# Side-chain changes in a minibinder against a Nostocaceae TIR domain-containing protein

## The starting interface

The starting design was an 81-residue minibinder modelled against a TIR domain-containing protein from Nostocaceae.

Target sequence: MNKKDKIQQVVNNYSAIEVILSFGSADGGAMFAQWLQREIAQRKGYTELNHVYLDTFVLDHVPGTEYIMKEIRPTAGGLASLNKAWEEHYRYAISVAHTMIFVATKAWFASSYCQHEMSCFVAENQARSQTGLSPLSGIVLTFSESEVTPEFADMILIPAIKRYVVADEKKRLKLTGHYRDFWIVEEATIQKLVNAIS

Starting binder sequence: MLSEEVLEIIEEAKEKVIKIFAKKFGKTEFDNMIIFIVKKSDDNYDVDFEFYKEGSGYPDFRARIRIIKDEDGEFEVEIED

Structure prediction before any mutation:
Amino acid sequence: MNKKDKIQQVVNNYSAIEVILSFGSADGGAMFAQWLQREIAQRKGYTELNHVYLDTFVLDHVPGTEYIMKEIRPTAGGLASLNKAWEEHYRYAISVAHTMIFVATKAWFASSYCQHEMSCFVAENQARSQTGLSPLSGIVLTFSESEVTPEFADMILIPAIKRYVVADEKKRLKLTGHYRDFWIVEEATIQKLVNAIS
Amino acid sequence: MLSEEVLEIIEEAKEKVIKIFAKKFGKTEFDNMIIFIVKKSDDNYDVDFEFYKEGSGYPDFRARIRIIKDEDGEFEVEIED
Repeated sequence: MNKKDKIQQVVNNYSAIEVILSFGSADGGAMFAQWLQREIAQRKGYTELNHVYLDTFVLDHVPGTEYIMKEIRPTAGGLASLNKAWEEHYRYAISVAHTMIFVATKAWFASSYCQHEMSCFVAENQARSQTGLSPLSGIVLTFSESEVTPEFADMILIPAIKRYVVADEKKRLKLTGHYRDFWIVEEATIQKLVNAIS
Repeated sequence: MLSEEVLEIIEEAKEKVIKIFAKKFGKTEFDNMIIFIVKKSDDNYDVDFEFYKEGSGYPDFRARIRIIKDEDGEFEVEIED
């Protein structure tokens, strides 16, 4: 079975992909993306989380993705060679999705994977335009640290999901391991995001 | 912004959530916790506690609480799992 057939089999084993999240994993970004996936699914009434594509969810929970991990190996520059199988899977997902959400944290702007995902978004919309298909909608969740970029200019911008750091360090929640910051989102912001999907 | 009162409620709820986790799973270890707060109003919040054992994977345990101020001006706390 070739890689395209394996990717198609993975997608076909779950519900159709409606939404893709593009996120930087650092500084709690992966955890926020996983939380956001659940919030979107709950509010949209999706019966399964894989309607919201999140590459870490697909790799961990969707049968048949083992081949992506088997093709991952370190190079002299780290894990750069990992993204061939990952990229093929991602490009297929983006070709069938209706909406792409960019979680525009500092980590997103620092991530070469996220810059590549933006280039895939642009290329997909060029292809859809040339074949008369409806465009892949772009939504950007902006934060106070979000940079201004031309690529976001024609997208729906949704401020202001904010991270808050507790100002009084002695009020910080302490558990075994490392403390993480609070993520605070206003209901209206989440509802605006959900309404912008589809 | 969260008030001092709401922050204290979240801290107390954390201790209850940890007890629920320990009772449900017997003996547990986790490396990190992260808190996601949906502010519906100054008097109404949903708060998710997510506990992680190993890095940025899916949480090993999560619990949601609801913080609502009643008509008498007192905060009530409900725990959902």

The binder's first strand paired with an edge strand of the target, with backbone hydrogen bonds running from binder Ile35, Ile37 and Lys39 to target Trp183, Val185 and Glu187. Binder Phe36 lay among target Met31, Phe32, Trp35 and Trp183, while binder Glu50 and Arg64 formed salt bridges with target Arg38 and Glu39, respectively.

All structures and all effects on binding were computed, not measured. Each variant was made from the parent sequence, meaning the best design up to that point.

## The paired strand and the aromatic patch

Benchmarked against the parent sequence, D31R/F36G/S56A ranked about equally for predicted binding and was not kept. Glycine gave up most of binder Phe36's packing, and Arg31 lost the backbone hydrogen bond to target His178. The binder shifted, bringing its Leu2 and Leu7 onto target Tyr164, which may have compensated.

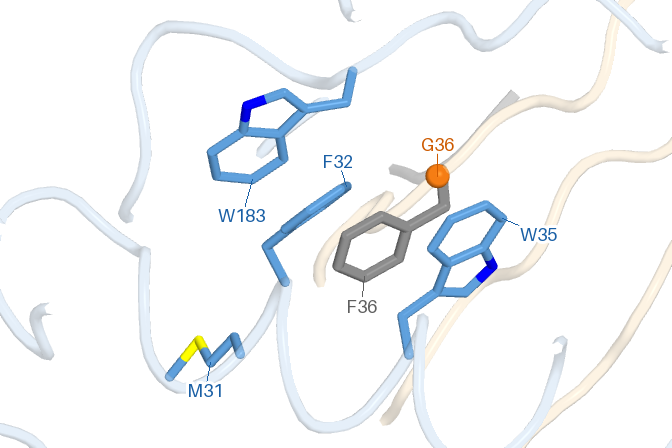
F36G beside target Met31, Phe32, Trp35 and Trp183, with the old side chain in gray, the new residue in orange and target residues in blue. Here and below, any dashes link polar atoms that lie close in one sampled model; the text goes by what most predictions agree on, which may be fewer bonds.

Checked in silico, M33W/K39Y/F51M looked like a downgrade. Binder Tyr39 kept the backbone bonds to target Val185 and Glu187, while position 33 only grazed the target and position 51 made no lasting contact. Binder Met1 left target Tyr164, but the contacts offered little other explanation.

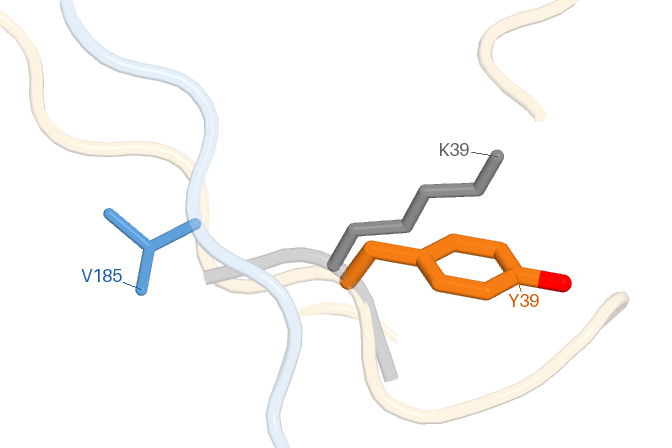
K39Y beside target Val185.

Under L7Y/D48P/R64S, predicted binding was far worse. Binder Tyr7 reached target Val166 and Phe182, but Pro48 lost the hydrogen bond to target Trp35 and Ser64 lost the salt bridge to target Glu39. The binder moved, and its Ile35 unpaired from target Trp183. Proline, which lacks a backbone NH, may also have distorted the second strand.

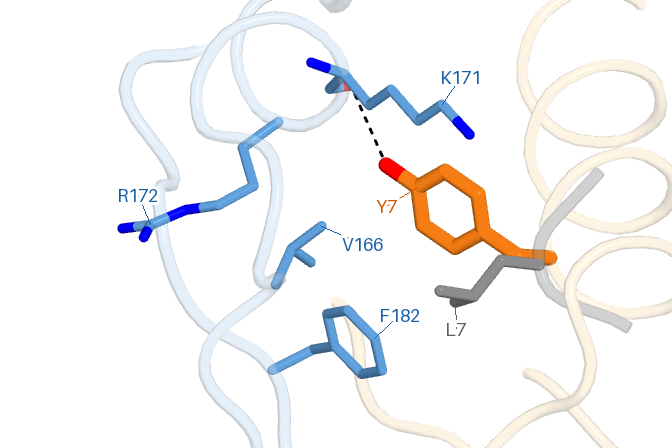
L7Y with target Val166, Lys171, Arg172 and Phe182.

Compared with the parent sequence, L2F/F36W/Y52F ranked far lower for predicted binding. All three positions kept their target partners, and binder Arg62 came away from target Arg38, which hardly accounted for so large a drop. Tryptophan may have been too bulky at position 36, but it was not tested alone.

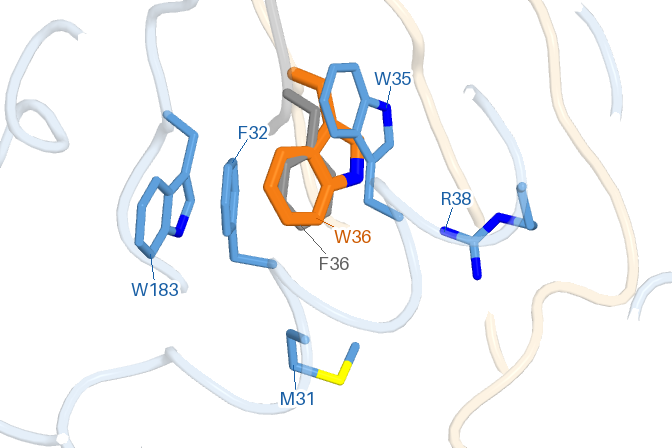
F36W among target Met31, Phe32, Trp35, Arg38 and Trp183.

In silico, E4Q/I10F/F36Y appeared to weaken binding. Binder Gln4 and Phe10 made little or no target contact. Tyr36 hydrogen-bonded to the backbone of target Met31 and Phe32 but no longer packed against Met31. Burying a hydroxyl in this nonpolar patch may have cost more than the bonds returned.

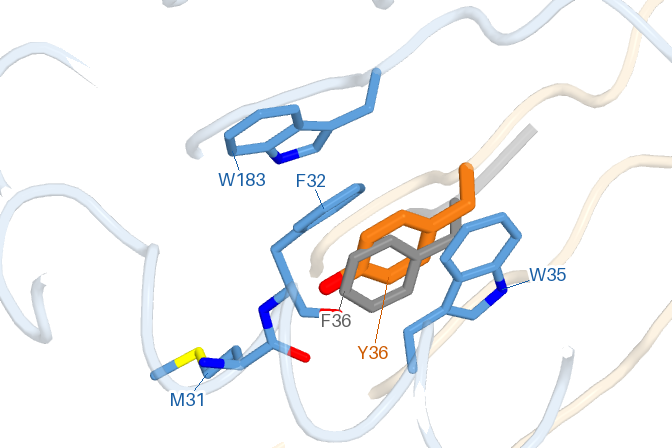
F36Y among target Met31, Phe32, Trp35 and Trp183.

With D31R/K39L/R62N, modelled binding was worse. Binder Leu39 preserved the strand pairing and added packing on target Glu186, and Arg31 still bonded to target His178. Asn62 lost contact with target Arg38, so removing a close pair of positive charges brought no net benefit in this combination.

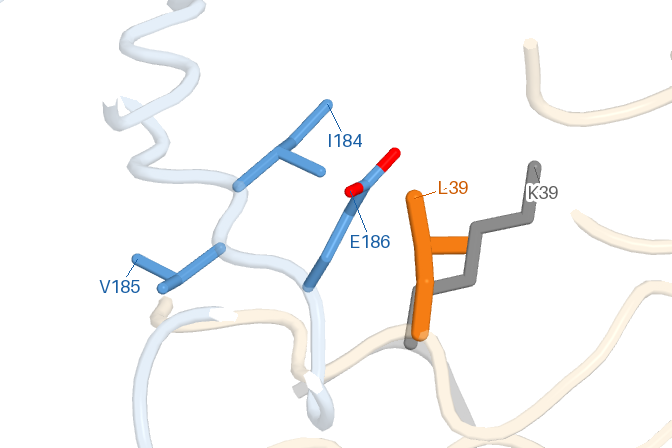
K39L alongside target Ile184, Val185 and Glu186.

Set against the parent sequence, M1D/D31F/I37V ranked about the same for predicted binding and was not carried forward. Binder Asp1 lost target Tyr164, and Phe31 only brushed the target loop around His178. Val37, β-branched like isoleucine and so suited to a strand, kept the backbone pairing and packed against target Phe182 and Ile184.

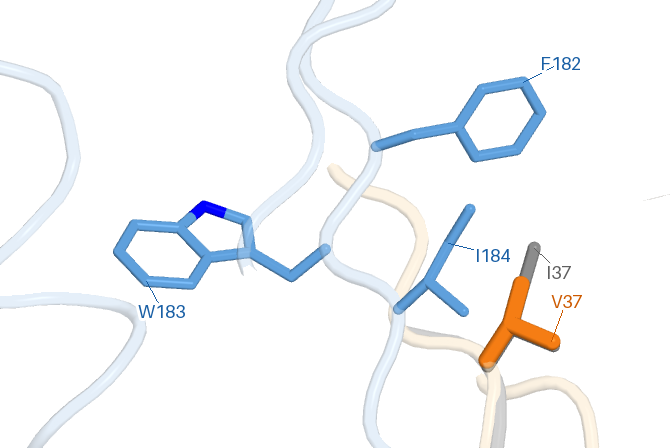
I37V alongside target Phe182, Trp183 and Ile184.

## The binder sheet near target Trp35 and Glu187

Checked computationally, D48P/F49A/F51L looked like a large downgrade, and the binder could not be placed reliably. Binder Asp48 had hydrogen-bonded to target Trp35, whereas Phe49 and Phe51 had no stable target partners. A strand proline and the loss of two aromatic rings may have undermined the binder's own fold.

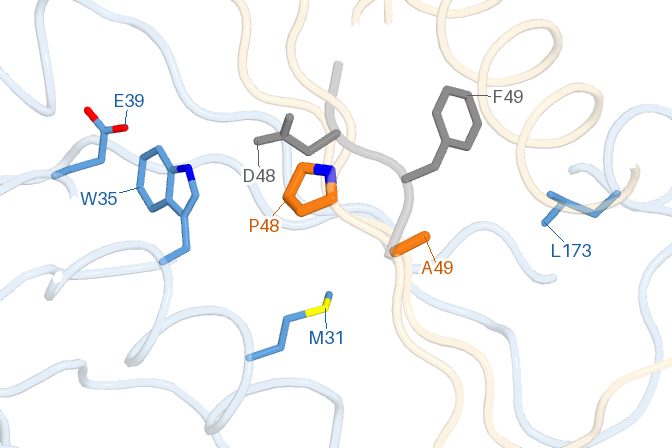
D48P and F49A with target Met31, Trp35, Glu39 and Leu173.

Under I37L/V38A/F51Y, computed binding was far worse, with no dependable model of the complex. Binder Val38 had packed against target Trp35, Glu187 and Ile190, a space alanine would fill poorly. Losing β-branching at both 37 and 38 could also have loosened the pairing strand.

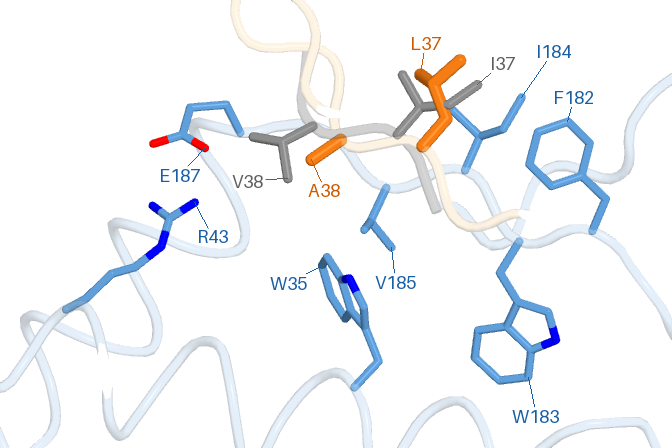
I37L and V38A with target Trp35, Phe182, Ile184 and Glu187.

Benchmarked against the parent sequence, E8K/K40M/F49T ranked lower for predicted binding. Binder Met40 still touched target Glu187 but offered no complementary charge. Positions 8 and 49 lay off the interface, although Thr49 may have weakened the binder's core. New hydrogen bonds to target Gln34 accompanied lost packing on target Tyr164 and Leu175.

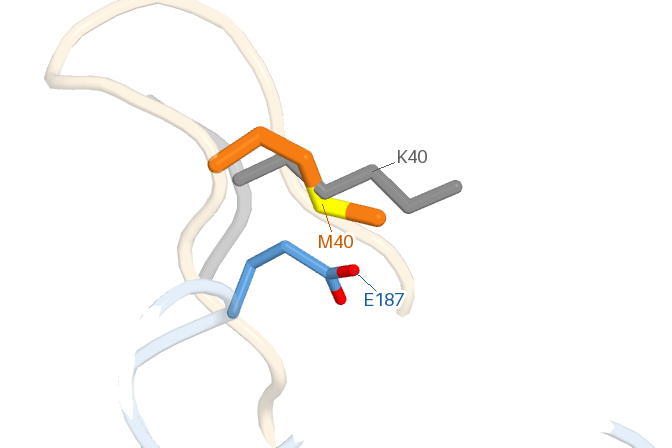
K40M beside target Glu187.

Assessed in silico, F30L/V38I/P59G looked like an upgrade, and it became the parent sequence. Binder Ile38 presented a larger branched side chain to target Trp35, Glu187 and Ile190. Gly59 made backbone hydrogen bonds to target Gln34 and Arg38, which proline had only grazed. Either gain may have outweighed the contact with target Leu175 that Leu30 gave up.

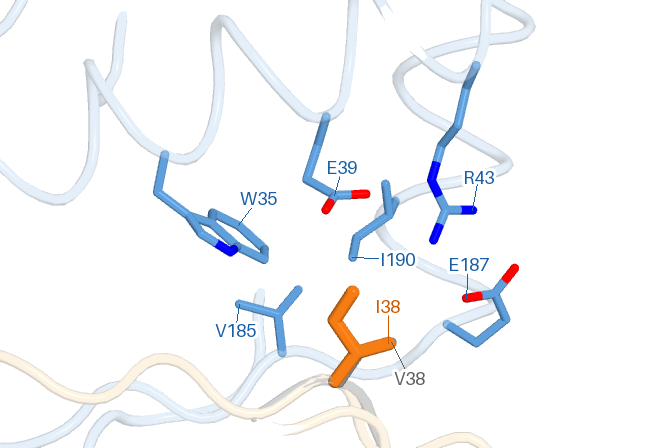
V38I among target Trp35, Glu39, Glu187 and Ile190.

With I10T/I37M/R62T, expected binding was far worse, and no reliable placement emerged. In the parent sequence, binder Ile37 packed against target Phe182 and Ile184, and Arg62 formed a salt bridge with target Glu39. A flexible methionine and a short, neutral threonine may have served these roles poorly.

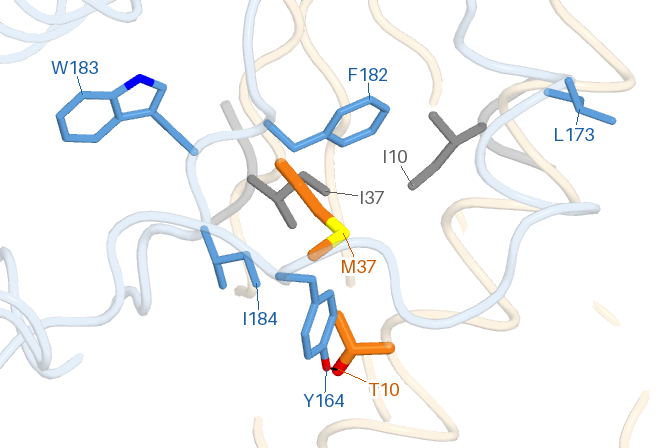
I37M and I10T with target Tyr164, Leu173, Phe182 and Ile184.

Relative to the parent sequence, E4Q/K40R/S56H ranked about equally for predicted binding and was set aside. Binder Arg40 gained a salt bridge to target Glu187 but approached the like-charged target Arg43. His56 lost serine's hydrogen bond to target Asp60, and the binder shifted. The gains and losses plausibly cancelled.

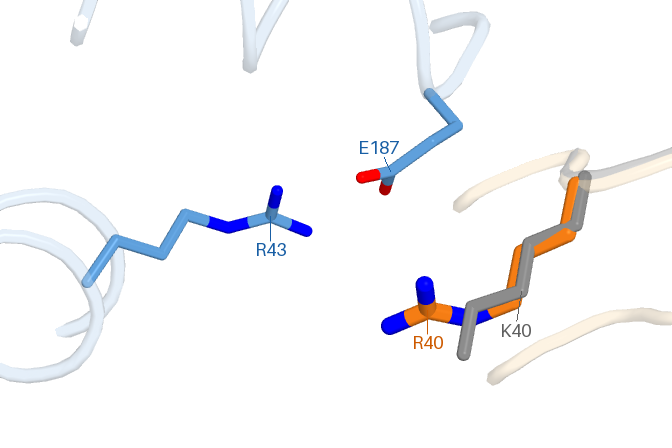
K40R with target Arg43 and Glu187.

## The first strand and the target loop around Arg180

Checked in silico, I34V/I35V/R62I appeared to improve binding, and it became the parent sequence. The binder settled differently, with its Val34 reaching target Arg180 and Asp181, and its Val35 adding packing on target Tyr179 and a backbone bond to Asp181. Binder Met33 now paired with the backbone of target His178 and Arg180. The smaller valines may have allowed this longer pairing, although Ile62, which lost contact with target Arg38 and Glu39, could also have helped the binder move.

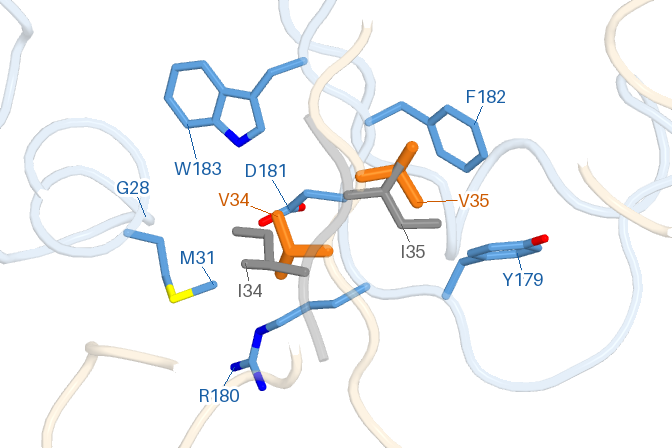
I35V and I34V with target Met31, Tyr179, Arg180, Asp181 and Phe182.

Under M1F/N32E/I37Y, predicted binding was far worse. Binder Tyr37 kept its backbone bonds but lost the packing on target Phe182 and Ile184, suggesting that the ring did not fit. Binder Phe1 left target Tyr164 and Glu32 met target Met31. The binder shifted, and its Met33 unpaired from the target loop.

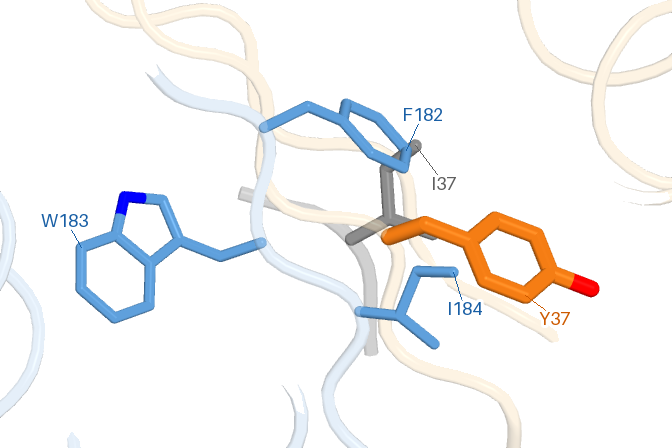
I37Y alongside target Phe182, Trp183 and Ile184.

Compared with the parent sequence, M33V/V35I/I37V ranked lower for modelled binding. Binder Val33 lost the backbone bonds to target His178 and Arg180, and Ile35 lost the one to target Asp181. Val37 no longer packed on target Phe182, but it had been tolerated earlier, so the shortened pairing seemed the likelier cause.

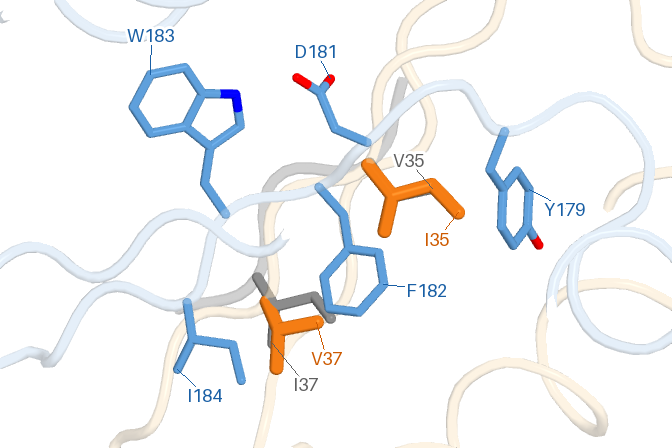
V35I and I37V with target Tyr179, Asp181, Phe182, Trp183 and Ile184.

Evaluated computationally, I10Y/M33Y/I38M looked like a downgrade. Binder Tyr10 gained packing on target Phe182, but Tyr33 rested against target Arg180 without the earlier backbone bonds. Binder Met38 exchanged target Ile190 for Glu39, probably a poorer partner for a nonpolar side chain.

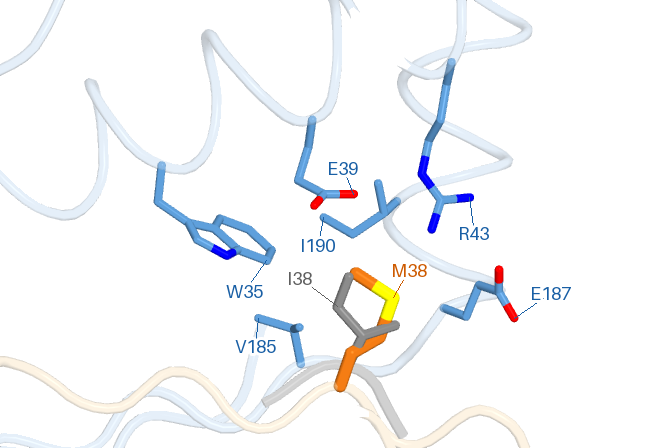
I38M among target Trp35, Glu39, Glu187 and Ile190.

## The third strand and the target helices

With D31T/Y58Q/R64A, computed binding was far worse. Binder Tyr58 had packed against target Ala30, Gln34 and Thr56 and hydrogen-bonded to Thr56, whereas glutamine scarcely reached this surface. Ala64 removed the salt bridge to target Glu39. Binder Thr31 gained a backbone hydrogen bond to target Thr176, but the binder shifted and its Met33 unpaired from target Arg180. No single change could be assigned the loss.

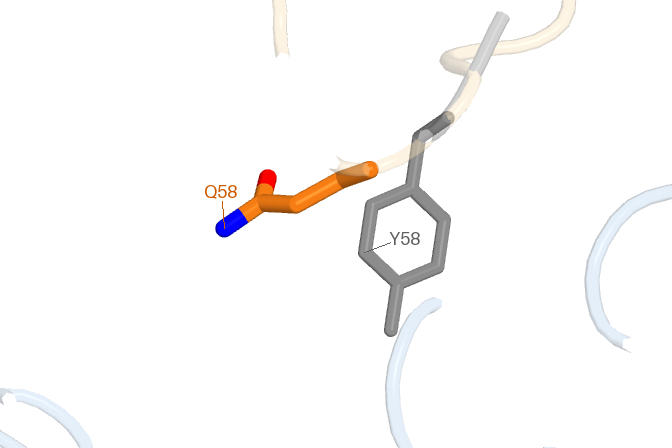
Y58Q, with the old binder laid onto the new pose and no target residue near enough to draw.

## The complete interface

The best design carried F30L/I34V/I35V/V38I/P59G/R62I. It ranked far above the starting design for predicted binding, and its interface was modelled with confidence.

Final binder sequence: MLSEEVLEIIEEAKEKVIKIFAKKFGKTELDNMVVFIIKKSDDNYDVDFEFYKEGSGYGDFIARIRIIKDEDGEFEVEIED

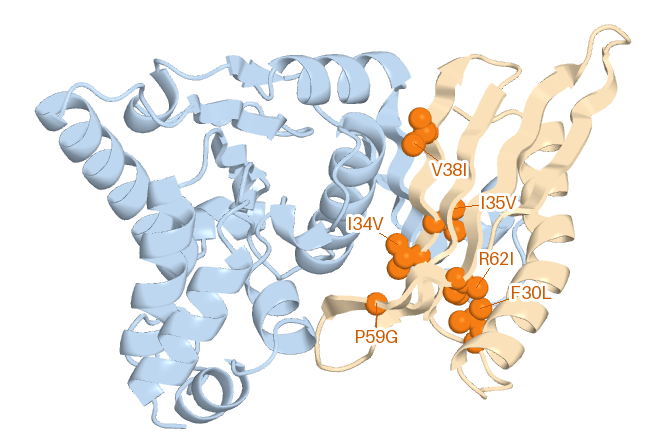
The final complex, with the target in pale blue, the binder in pale orange and side chains that differ from the start as orange spheres.

Because changes came in groups, preferences at single positions remained inferences. The predictions favored a binder strand, residues 33 to 39, paired with the target backbone from His178 to Glu187. That pairing was longest with Met33 followed by small, β-branched valines at 34 and 35. Further along, they favored isoleucine at 37 against target Phe182 and Ile184, with valine tolerated in one setting, and isoleucine at 38 against target Trp35 and Ile190. Phenylalanine at 36 suited the aromatic patch, although a glycine variant held level in a shifted pose.

Around this strand, the favored design used binder Asp48 to hydrogen-bond with target Trp35, Tyr58 to cover the target helices, and the Gly59 backbone to reach target Gln34. Binder Glu50, Glu54 and Arg64 complemented the charges of target Arg38, Arg180 and Glu39, respectively. The predictions disfavored variants that enlarged binder Phe36, replaced Met33, abandoned β-branching at 37 or 38, put proline at 48, replaced Phe49 or Phe51, or removed the positive charge at 64.